Side-chain recognition of a fungal tumor protein homolog by a minibinder

The target was the translationally-controlled tumor protein homolog from Penicillium.

Target sequence: MIIYEDIISGDEILSDTFKIKPAADCPILWETDCRKYLKKANEDFELEGANPSAEGGGDDDGGDGEAVMVHDIEDQFRLVWLKTEEGLKPSKDAFKAHLKTYLKKILKKLEETGASAESIAEFKAGAPAAMKKITANYDNYDVLMGQSMDGDAMHVLIDFREDGVTPYATVWKHGFKEVKV

Starting binder sequence: GPPADETLRFGDFTIYFEKTDDPNVATVTVVDEESGYTVVVEAEYDPETGEIEERVVTKEDKKRASEILRALNRALRQSNEWPILMEILLRMLQ

In silico complex, binder last:
């Protein structure tokens, strides 16, 4: 089993248990379909809602708490939704600024870790088209980040396939360190 | 409008939620009020895995149906209204 760690933050982002495919027109972008499932929140704890007196009349409201819809990658790797103070994703301009910084950091990491000349050339050659693609599609993405919330590290981008109902994640091939477990 | 167990109005969309004879299956009908075009989605809950799978049931004009669903998804994400939609959908599924 291979875990893909963010080379900037060290966060676990993805694993080879997902069906990872290069994007058809941008092979340095990886894609994987996501599955959705219900995760029930545990709302059974009663901080001050229980009456400690013996008067009875307990207001047990069923105890099941609210369920939430989660993506499998989000839950497995504890990804965090990136939101502004208004509860919205970053502006397109903020996203572009992040990408410029991120791509420079990735290239620096590739050089510092002794990545092959072929890997570095692939990244350099593909990065302009990949940046153009995801920037043009930005309105359709939700933006997630690794558990550490490192704003300089990878943004995991979630969109829907052409059917409008199948979610998928887009990540950067060169933004990972492989860890065998 | 059409008979529905729940209805959500959101932006240019009206969304009808209906239970089916299968307690693990609900029908979600999305009406784009600007065009009047209607998209029908079936949501199925798998009680063994907890997974929810959605299938577009509308067979005609699949490209337009996809565009409407993607527009709805963008609007829900940008407004923080998706929790309300999910809460209603969960009430349709057991």
């Amino acid at each position: 089993m291979i875990i893909y760690e963010d080379i900037i933050s060290g966060d676990e982002i993805l694993s080879d248990t997902f069906k990872i495919k290069p994007a058809a027109d941008c092979p340095i972008l990886w894609e994987t379909d996501c599955r959705k499932y219900l995760k029930k929140a545990n709302e059974d704890f009663e901080l001050e809602g229980a009456n400690p007196s013996a008067e009875g009349g307990g207001d047990d409201d069923g105890g099941d708490g609210e369920a939430v819809m989660v993506h499998d990658i989000e839950d497995q790797f504890r990804l965090v939704w990136l939101k502004t103070e208004e509860g919205l994703k970053p502006s397109k301009d903020a996203f572009k600024a992040h990408l410029k910084t991120y791509l420079k950091k990735i290239l620096k990491k590739l050089e510092e870790t002794g990545a092959s000349a072929e890997s570095i050339a692939e990244f350099k050659a593909g990065a302009p088209a990949a940046m153009k693609k995801i920037t043009a599609n930005y309105d359709n993405y939700d933006v997630l980040m690794g558990q550490s919330m490192d704003g300089d590290a990878m943004h995991v981008l979630i969109d829907f396939r052409e059917d409008g109902v199948t979610p998928y994640a887009t990540v950067w091939k060169h933004g990972f360190k492989e860890v065998k477990v | 409008g059409p008979p529905a167990d729940e209805t959500l109005r959101f932006g240019d969309f009206t969304i009808y939620f209906e239970k089916t004879d299968d307690p693990n299956v609900a029908t979600v009908t999305v009406v784009d009020e600007e065009s009047g075009y209607t998209v029908v989605v079936e949501a199925e809950y798998d009680p063994e895995t907890g997974e929810i799978e959605e299938r577009v049931v509308t067979k005609e004009d699949k490209k337009r149906a996809s565009e409407i669903l993607r527009a709805l998804n963008r609007a829900l994400r940008q407004s923080n209204e998706w929790p309300i939609l999910m809460e209603i959908l969960l009430r349709m599924l057991q």

All structures were computed, and every verdict on binding came from a prediction about the interface rather than a measurement.

The p.Ile52Asp/p.Arg77Lys variant was judged a heavy loser in predicted binding against the starting design. Ile52, on binder strand 5, had made a backbone hydrogen bond with target Lys36 and rested against Leu38 and Met69. Arg77, on binder helix 1, had formed a salt bridge with target Asp142. The variant could not be placed reliably, so its contacts were unknown. Lysine preserves a positive charge, whereas aspartate brings a carboxylate to a nonpolar patch, making position 52 the likelier cause. The starting design remained the incumbent.

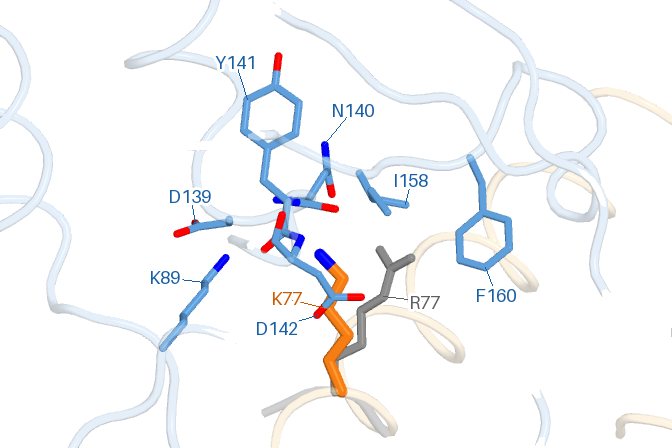
The p.Arg77Lys mutation, laid onto the earlier design's pose near target Asn140, Asp142 and Phe160, with the old side chain gray, the new one orange and target residues blue. Here and below, any dashes link polar atoms that lie close in one sampled model; some don't hold up in repeat predictions, and the text doesn't count them.

The p.Asn73His/p.Trp82Arg variant looked like a better binder than the incumbent in the prediction. On binder helix 1, His73 did what asparagine had done, touching target Phe160 and hydrogen bonding to the backbone of Gly164. On helix 2, Trp82 had made no lasting contact, but Arg82 lay against target Trp81 and formed a salt bridge with Asp142. The added charge pair was a plausible explanation, although neither mutation was tested alone. Both were carried forward.

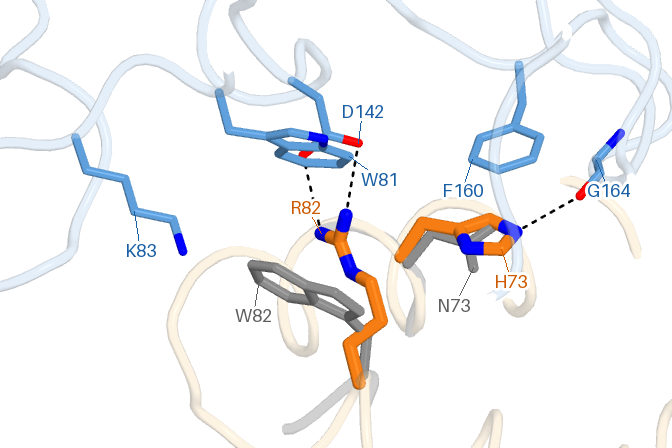
The p.Asn73His/p.Trp82Arg mutations with target Trp81, Asp142, Phe160 and Gly164.

The computed binding outcome for p.Leu90Ile, relative to the incumbent, was a gain. Leu90, on binder helix 2, had nestled against target Leu38 and Ala67, and isoleucine kept both while also reaching Val68. Since the two side chains are isomers, the benefit probably came from shape, with the earlier branch fitting this nonpolar surface more closely. Ile90 was retained.

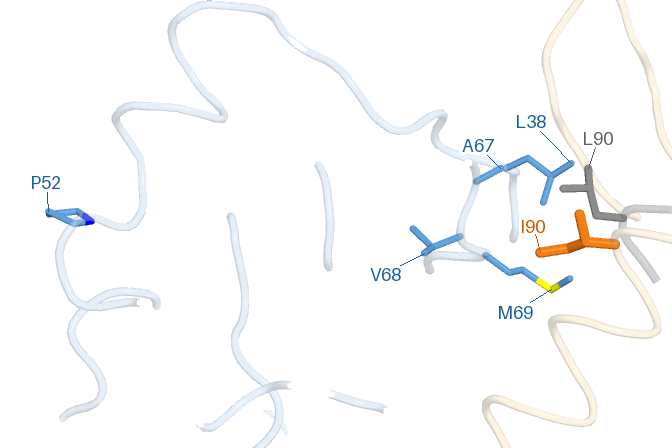
The p.Leu90Ile mutation with target Leu38, Ala67, Val68 and Met69.

The p.Ile52Thr/p.Asn80Asp variant was rated neutral for predicted binding. Binder Thr52 preserved the backbone bond with target Lys36 and the contacts with Leu38 and Met69. Threonine is uncharged and branched like isoleucine, which may explain why it was accommodated where aspartate apparently was not. In a binder loop, Asn80 had only grazed target Glu86 and Gly87, and Asp80 made no persistent contact. The incumbent stood.

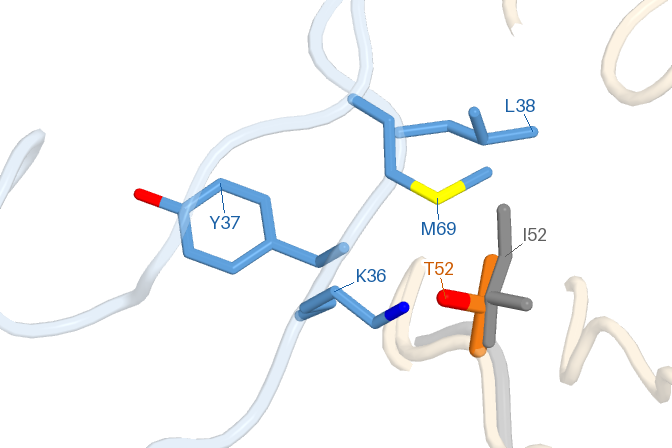
The p.Ile52Thr mutation with target Lys36, Leu38 and Met69.

The p.Gln78Tyr/p.Glu87Leu variant was predicted to bind less well than the incumbent. Gln78, on binder helix 1, had merely brushed target Leu88, while tyrosine met Trp81, Lys83, Leu88 and Lys89 and hydrogen bonded to the backbone of target Leu82. On binder helix 2, Leu87 skimmed target Ala67, where glutamate had held no partner. However, binder Arg82 lost its salt bridge with target Asp142, and binder Arg77 came close to the like charge of target Lys89. These electrostatic costs seemed to outweigh the new packing, and neither mutation was kept.

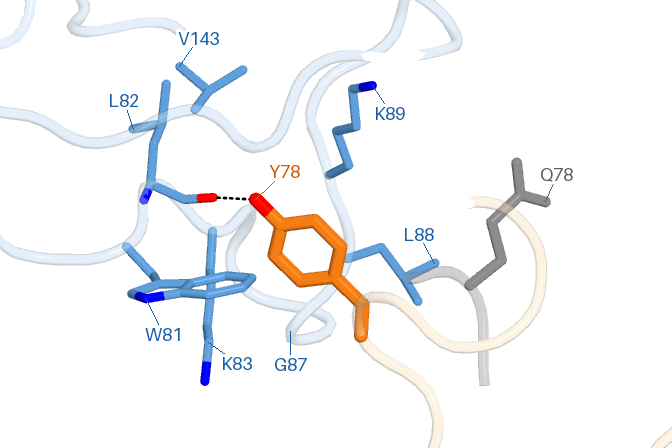
The p.Gln78Tyr mutation with target Trp81, Leu82, Lys83, Leu88 and Lys89, the old binder laid onto the new pose.

For p.Ser66Gly/p.Glu87Arg, the predicted result against the incumbent was a gain in binding. Ser66, on binder helix 1, had hydrogen bonded to the backbone of target Glu162, and glycine left only faint contact with the loop from Glu162 to Gly164. Reversing the charge at binder position 87 gave helix 2 a new salt bridge with target Asp59. That pairing could have supplied the improvement, though a contribution from glycine could not be excluded. Both mutations entered the incumbent.

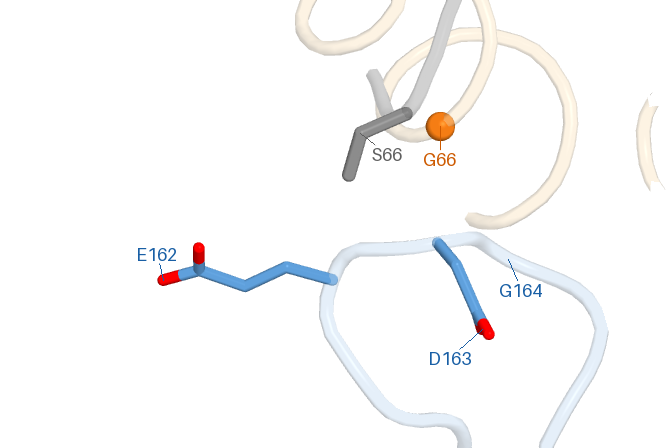
The p.Ser66Gly mutation with target Glu162, Asp163 and Gly164.

The p.Tyr45Ile mutation was judged neutral in modelled binding. On binder strand 4, isoleucine leaned against target Leu38 just as tyrosine had. The contact appeared to need neither an aromatic ring nor a hydroxyl group. Tyr45 stayed.

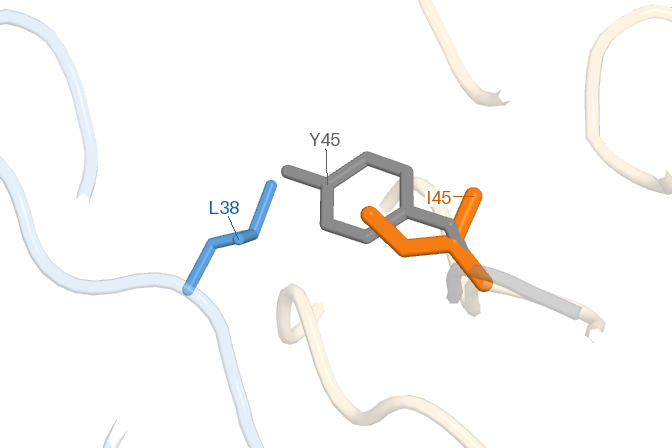
The p.Tyr45Ile mutation with target Leu38.

The p.Asn80Arg variant looked, by prediction, neither stronger nor weaker than the incumbent. Arginine turned the binder loop's glancing contact with target Glu86 into a hydrogen bond to that residue's backbone, but binder Arg74 stopped packing against target Asn140. The changes may have offset each other, or the loop may simply have mattered little. The mutation was not adopted.

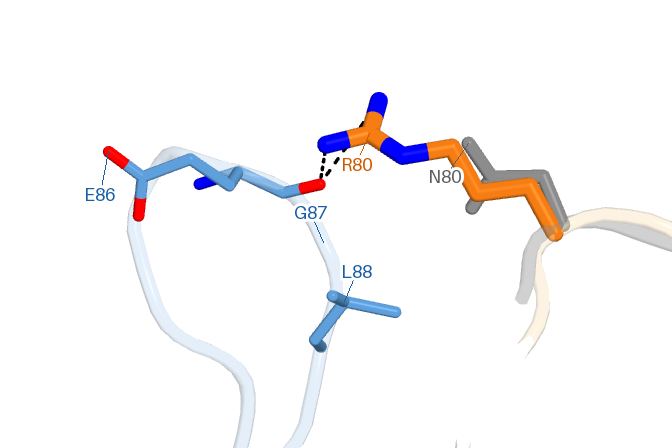
The p.Asn80Arg mutation with target Glu86, Gly87 and Leu88.

The expected binding outcome for p.Tyr45Arg/p.Arg77Trp, compared with the incumbent, was a large loss. Binder Arg45 still touched target Leu38. Binder Arg77 had lain along target Asn140, Tyr141 and Asp142, bonding to the backbone of the first and pairing with the charge of the last. Tryptophan instead contacted target Trp81 and Asp142, offering the latter only a neutral hydrogen bond. Binder Glu51 also lost touch with target Tyr37. Removing the cation was a likely cause, but a charge beside target Leu38 may have added to the cost. The variant was discarded.

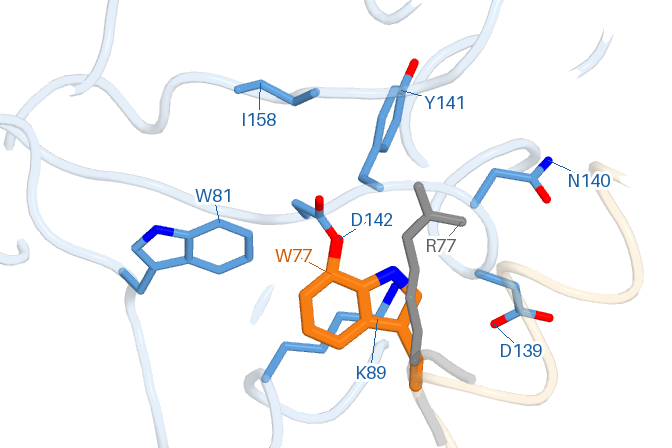
The p.Arg77Trp mutation with target Trp81, Asn140, Tyr141 and Asp142.

The p.Arg77Lys/p.Arg91Lys variant was rated neutral for computed binding. Binder Lys77 reproduced arginine's contacts, including the backbone bond to target Asn140 and the salt bridge with Asp142. Position 91, on binder helix 2, did not engage the target with either side chain. The result suggested that either long cation could serve at 77, and it strengthened the case against Asp52 in the first variant. The incumbent was unchanged.

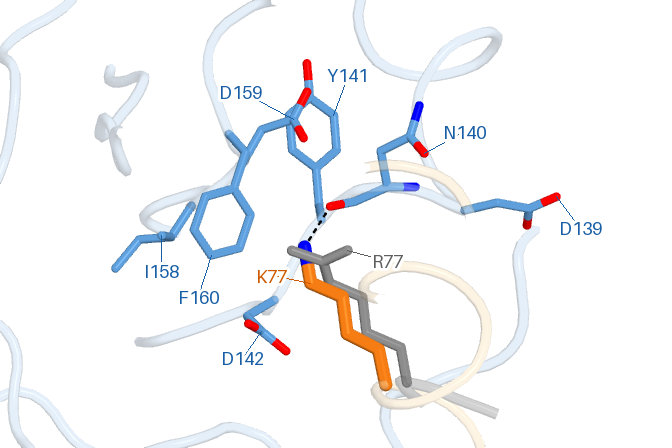
The p.Arg77Lys mutation with target Asn140, Tyr141 and Asp142.

The p.Gly50Glu/p.Gly66Ser variant appeared to be a weaker binder than the incumbent in the model. Glu50, on binder strand 5, kept glycine's backbone bond with target Leu38, and restoring binder Ser66 recovered the bond to the backbone of target Glu162. Binder Ile90, however, lost contact with target Ala67. A side chain at 50 might have disturbed the neighboring packing, but the contacts did not settle which mutation was responsible. Both glycines remained.

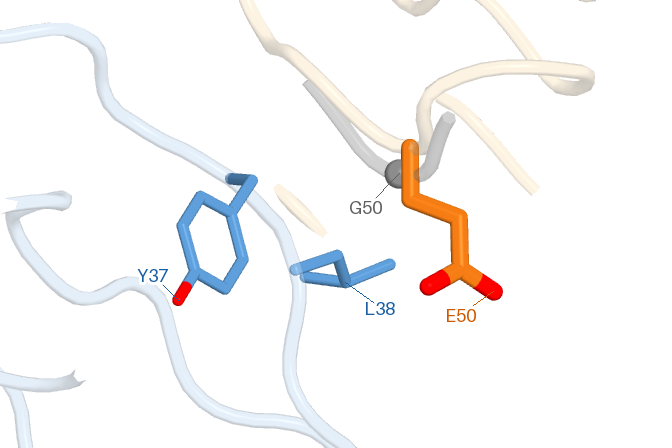
The p.Gly50Glu mutation with target Tyr37 and Leu38.

Set against the incumbent, p.Tyr45Leu/p.Glu51Val was a wash in predicted binding. Binder Leu45 maintained the contact with target Leu38. On binder strand 5, Glu51 had touched target Tyr37 and formed a salt bridge with Arg35, whereas valine kept only a packing contact with Arg35. Binder Glu53 took over the salt bridge, which probably cushioned the change. Neither mutation was carried forward.

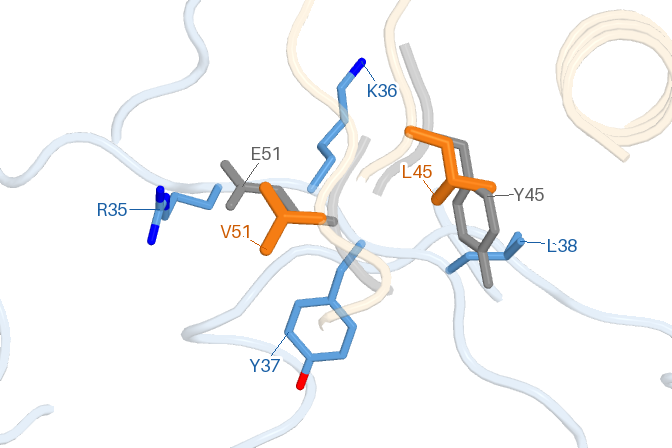
The p.Tyr45Leu/p.Glu51Val mutations with target Arg35, Tyr37 and Leu38.

The p.Tyr45Trp/p.Leu69His variant was judged a heavy loser for modelled binding. Binder Trp45 still met target Leu38. Leu69, on binder helix 1, had sat against target Gly164, and histidine added a hydrogen bond to that residue's backbone. Binder His73 lost its own bond to the same glycine, while binder Arg70 gained one to target Asn137. The ring at 69 may have crowded the target loop, though the effect of tryptophan was not separated. The incumbent held.

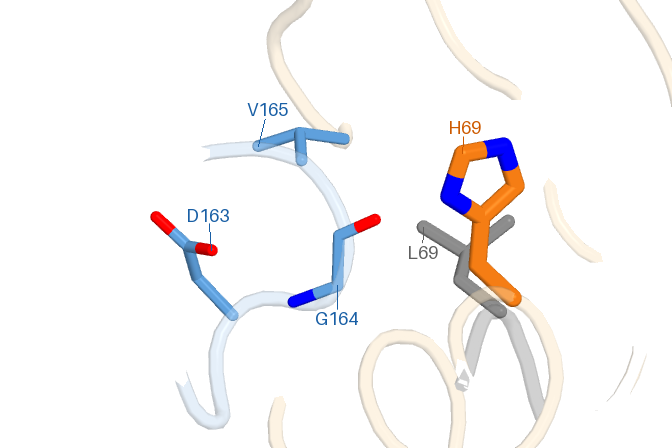
The p.Leu69His mutation with target Asp163, Gly164 and Val165.

The p.Leu69Phe variant looked like a far poorer binder than the incumbent in the prediction. Binder Phe69 kept the contact with target Gly164 and extended it to Val165, so lost contacts did not explain the result. Together with the histidine variant, this single mutation suggested that a rigid ring fitted poorly so close to the target backbone. Leu69 was kept.

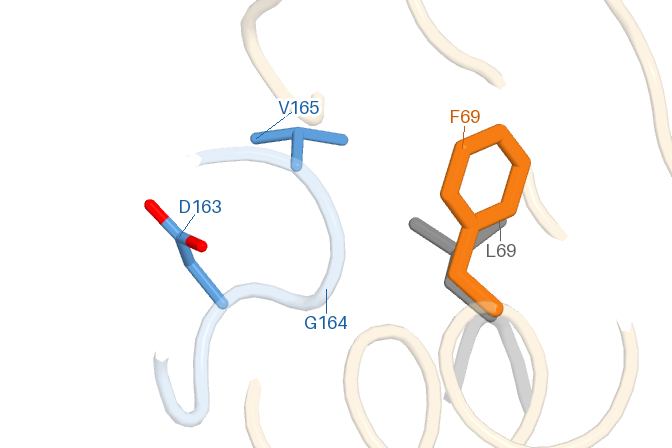
The p.Leu69Phe mutation with target Gly164 and Val165.

The computed binding outcome for p.Glu54Leu, beside the incumbent, was a wash. On binder strand 5, leucine gave up glutamate's salt bridge with target Lys36 but still touched Val165. The charge pair may have been worth little, or a more nonpolar contact may have repaid its loss. Glu54 stayed.

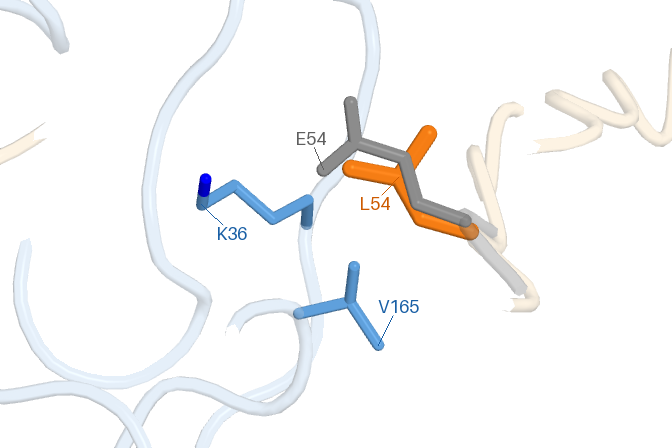
The p.Glu54Leu mutation with target Lys36 and Val165.

The p.Glu51Asp/p.Arg70Ile variant was rated a loser for predicted binding. The shorter binder Asp51 kept the salt bridge with target Arg35 but no longer packed against Arg35 or Tyr37. Arg70, on binder helix 1, had paired with target Asp159 and hydrogen bonded to the backbone of Phe160. Isoleucine could do neither and only touched target Glu162. Given the earlier tolerance of valine at 51, the loss of Arg70 was the likelier cause. The variant was not kept.

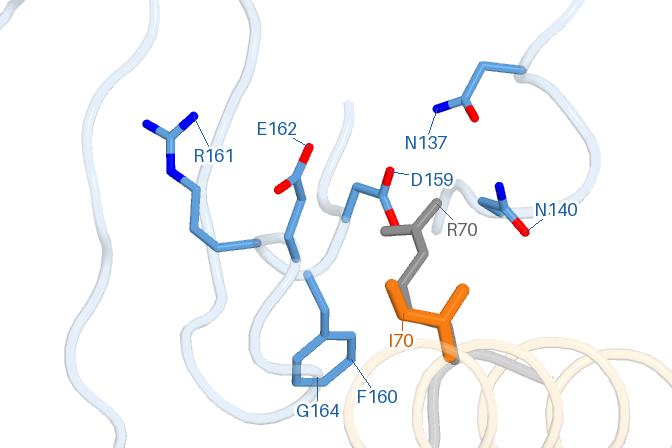
The p.Arg70Ile mutation with target Asp159, Phe160 and Glu162.

The best design overall carried p.Ser66Gly/p.Asn73His/p.Trp82Arg/p.Glu87Arg/p.Leu90Ile. It was predicted to bind far better than the starting design, with a confidently modelled interface.

Final binder sequence: GPPADETLRFGDFTIYFEKTDDPNVATVTVVDEESGYTVVVEAEYDPETGEIEERVVTKEDKKRAGEILRALHRALRQSNERPILMRILIRMLQ

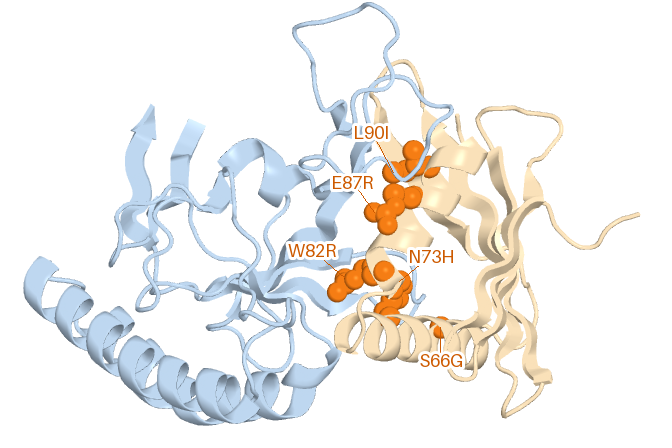
The whole final complex, with the target pale blue, the binder pale orange and the side chains that differ from the start as orange spheres.

The predictions favored a binder that paired its backbone with target Leu38 and Lys36 through Gly50 and an uncharged, branched residue at 52. They favored nonpolar cover for target Leu38, Ala67, Val68 and Met69, supplied by binder Ile52, Met86 and Ile90, with tyrosine, isoleucine or leucine at 45. Long cations suited the target's aspartates: binder Arg70 for Asp159, arginine or lysine at 77 and Arg82 for Asp142, and Arg87 for Asp59. Binder Arg74 engaged target Asn140, while Leu69 and His73 lay against target Gly164, with Val41 and Val56 beside Val165. Binder positions 51, 54, 80 and 91 tolerated substitution.

The clearest thing to avoid was an aromatic ring at binder position 69. On the evidence of paired mutations, the predictions also disfavored aspartate at 52, glutamate at 50, loss of the cation at 70 or 77, and bulk at 78 gained at the expense of a salt bridge. Added contacts were no guarantee of better predicted binding, which tended to improve when shape or charge was matched and the existing salt bridges survived.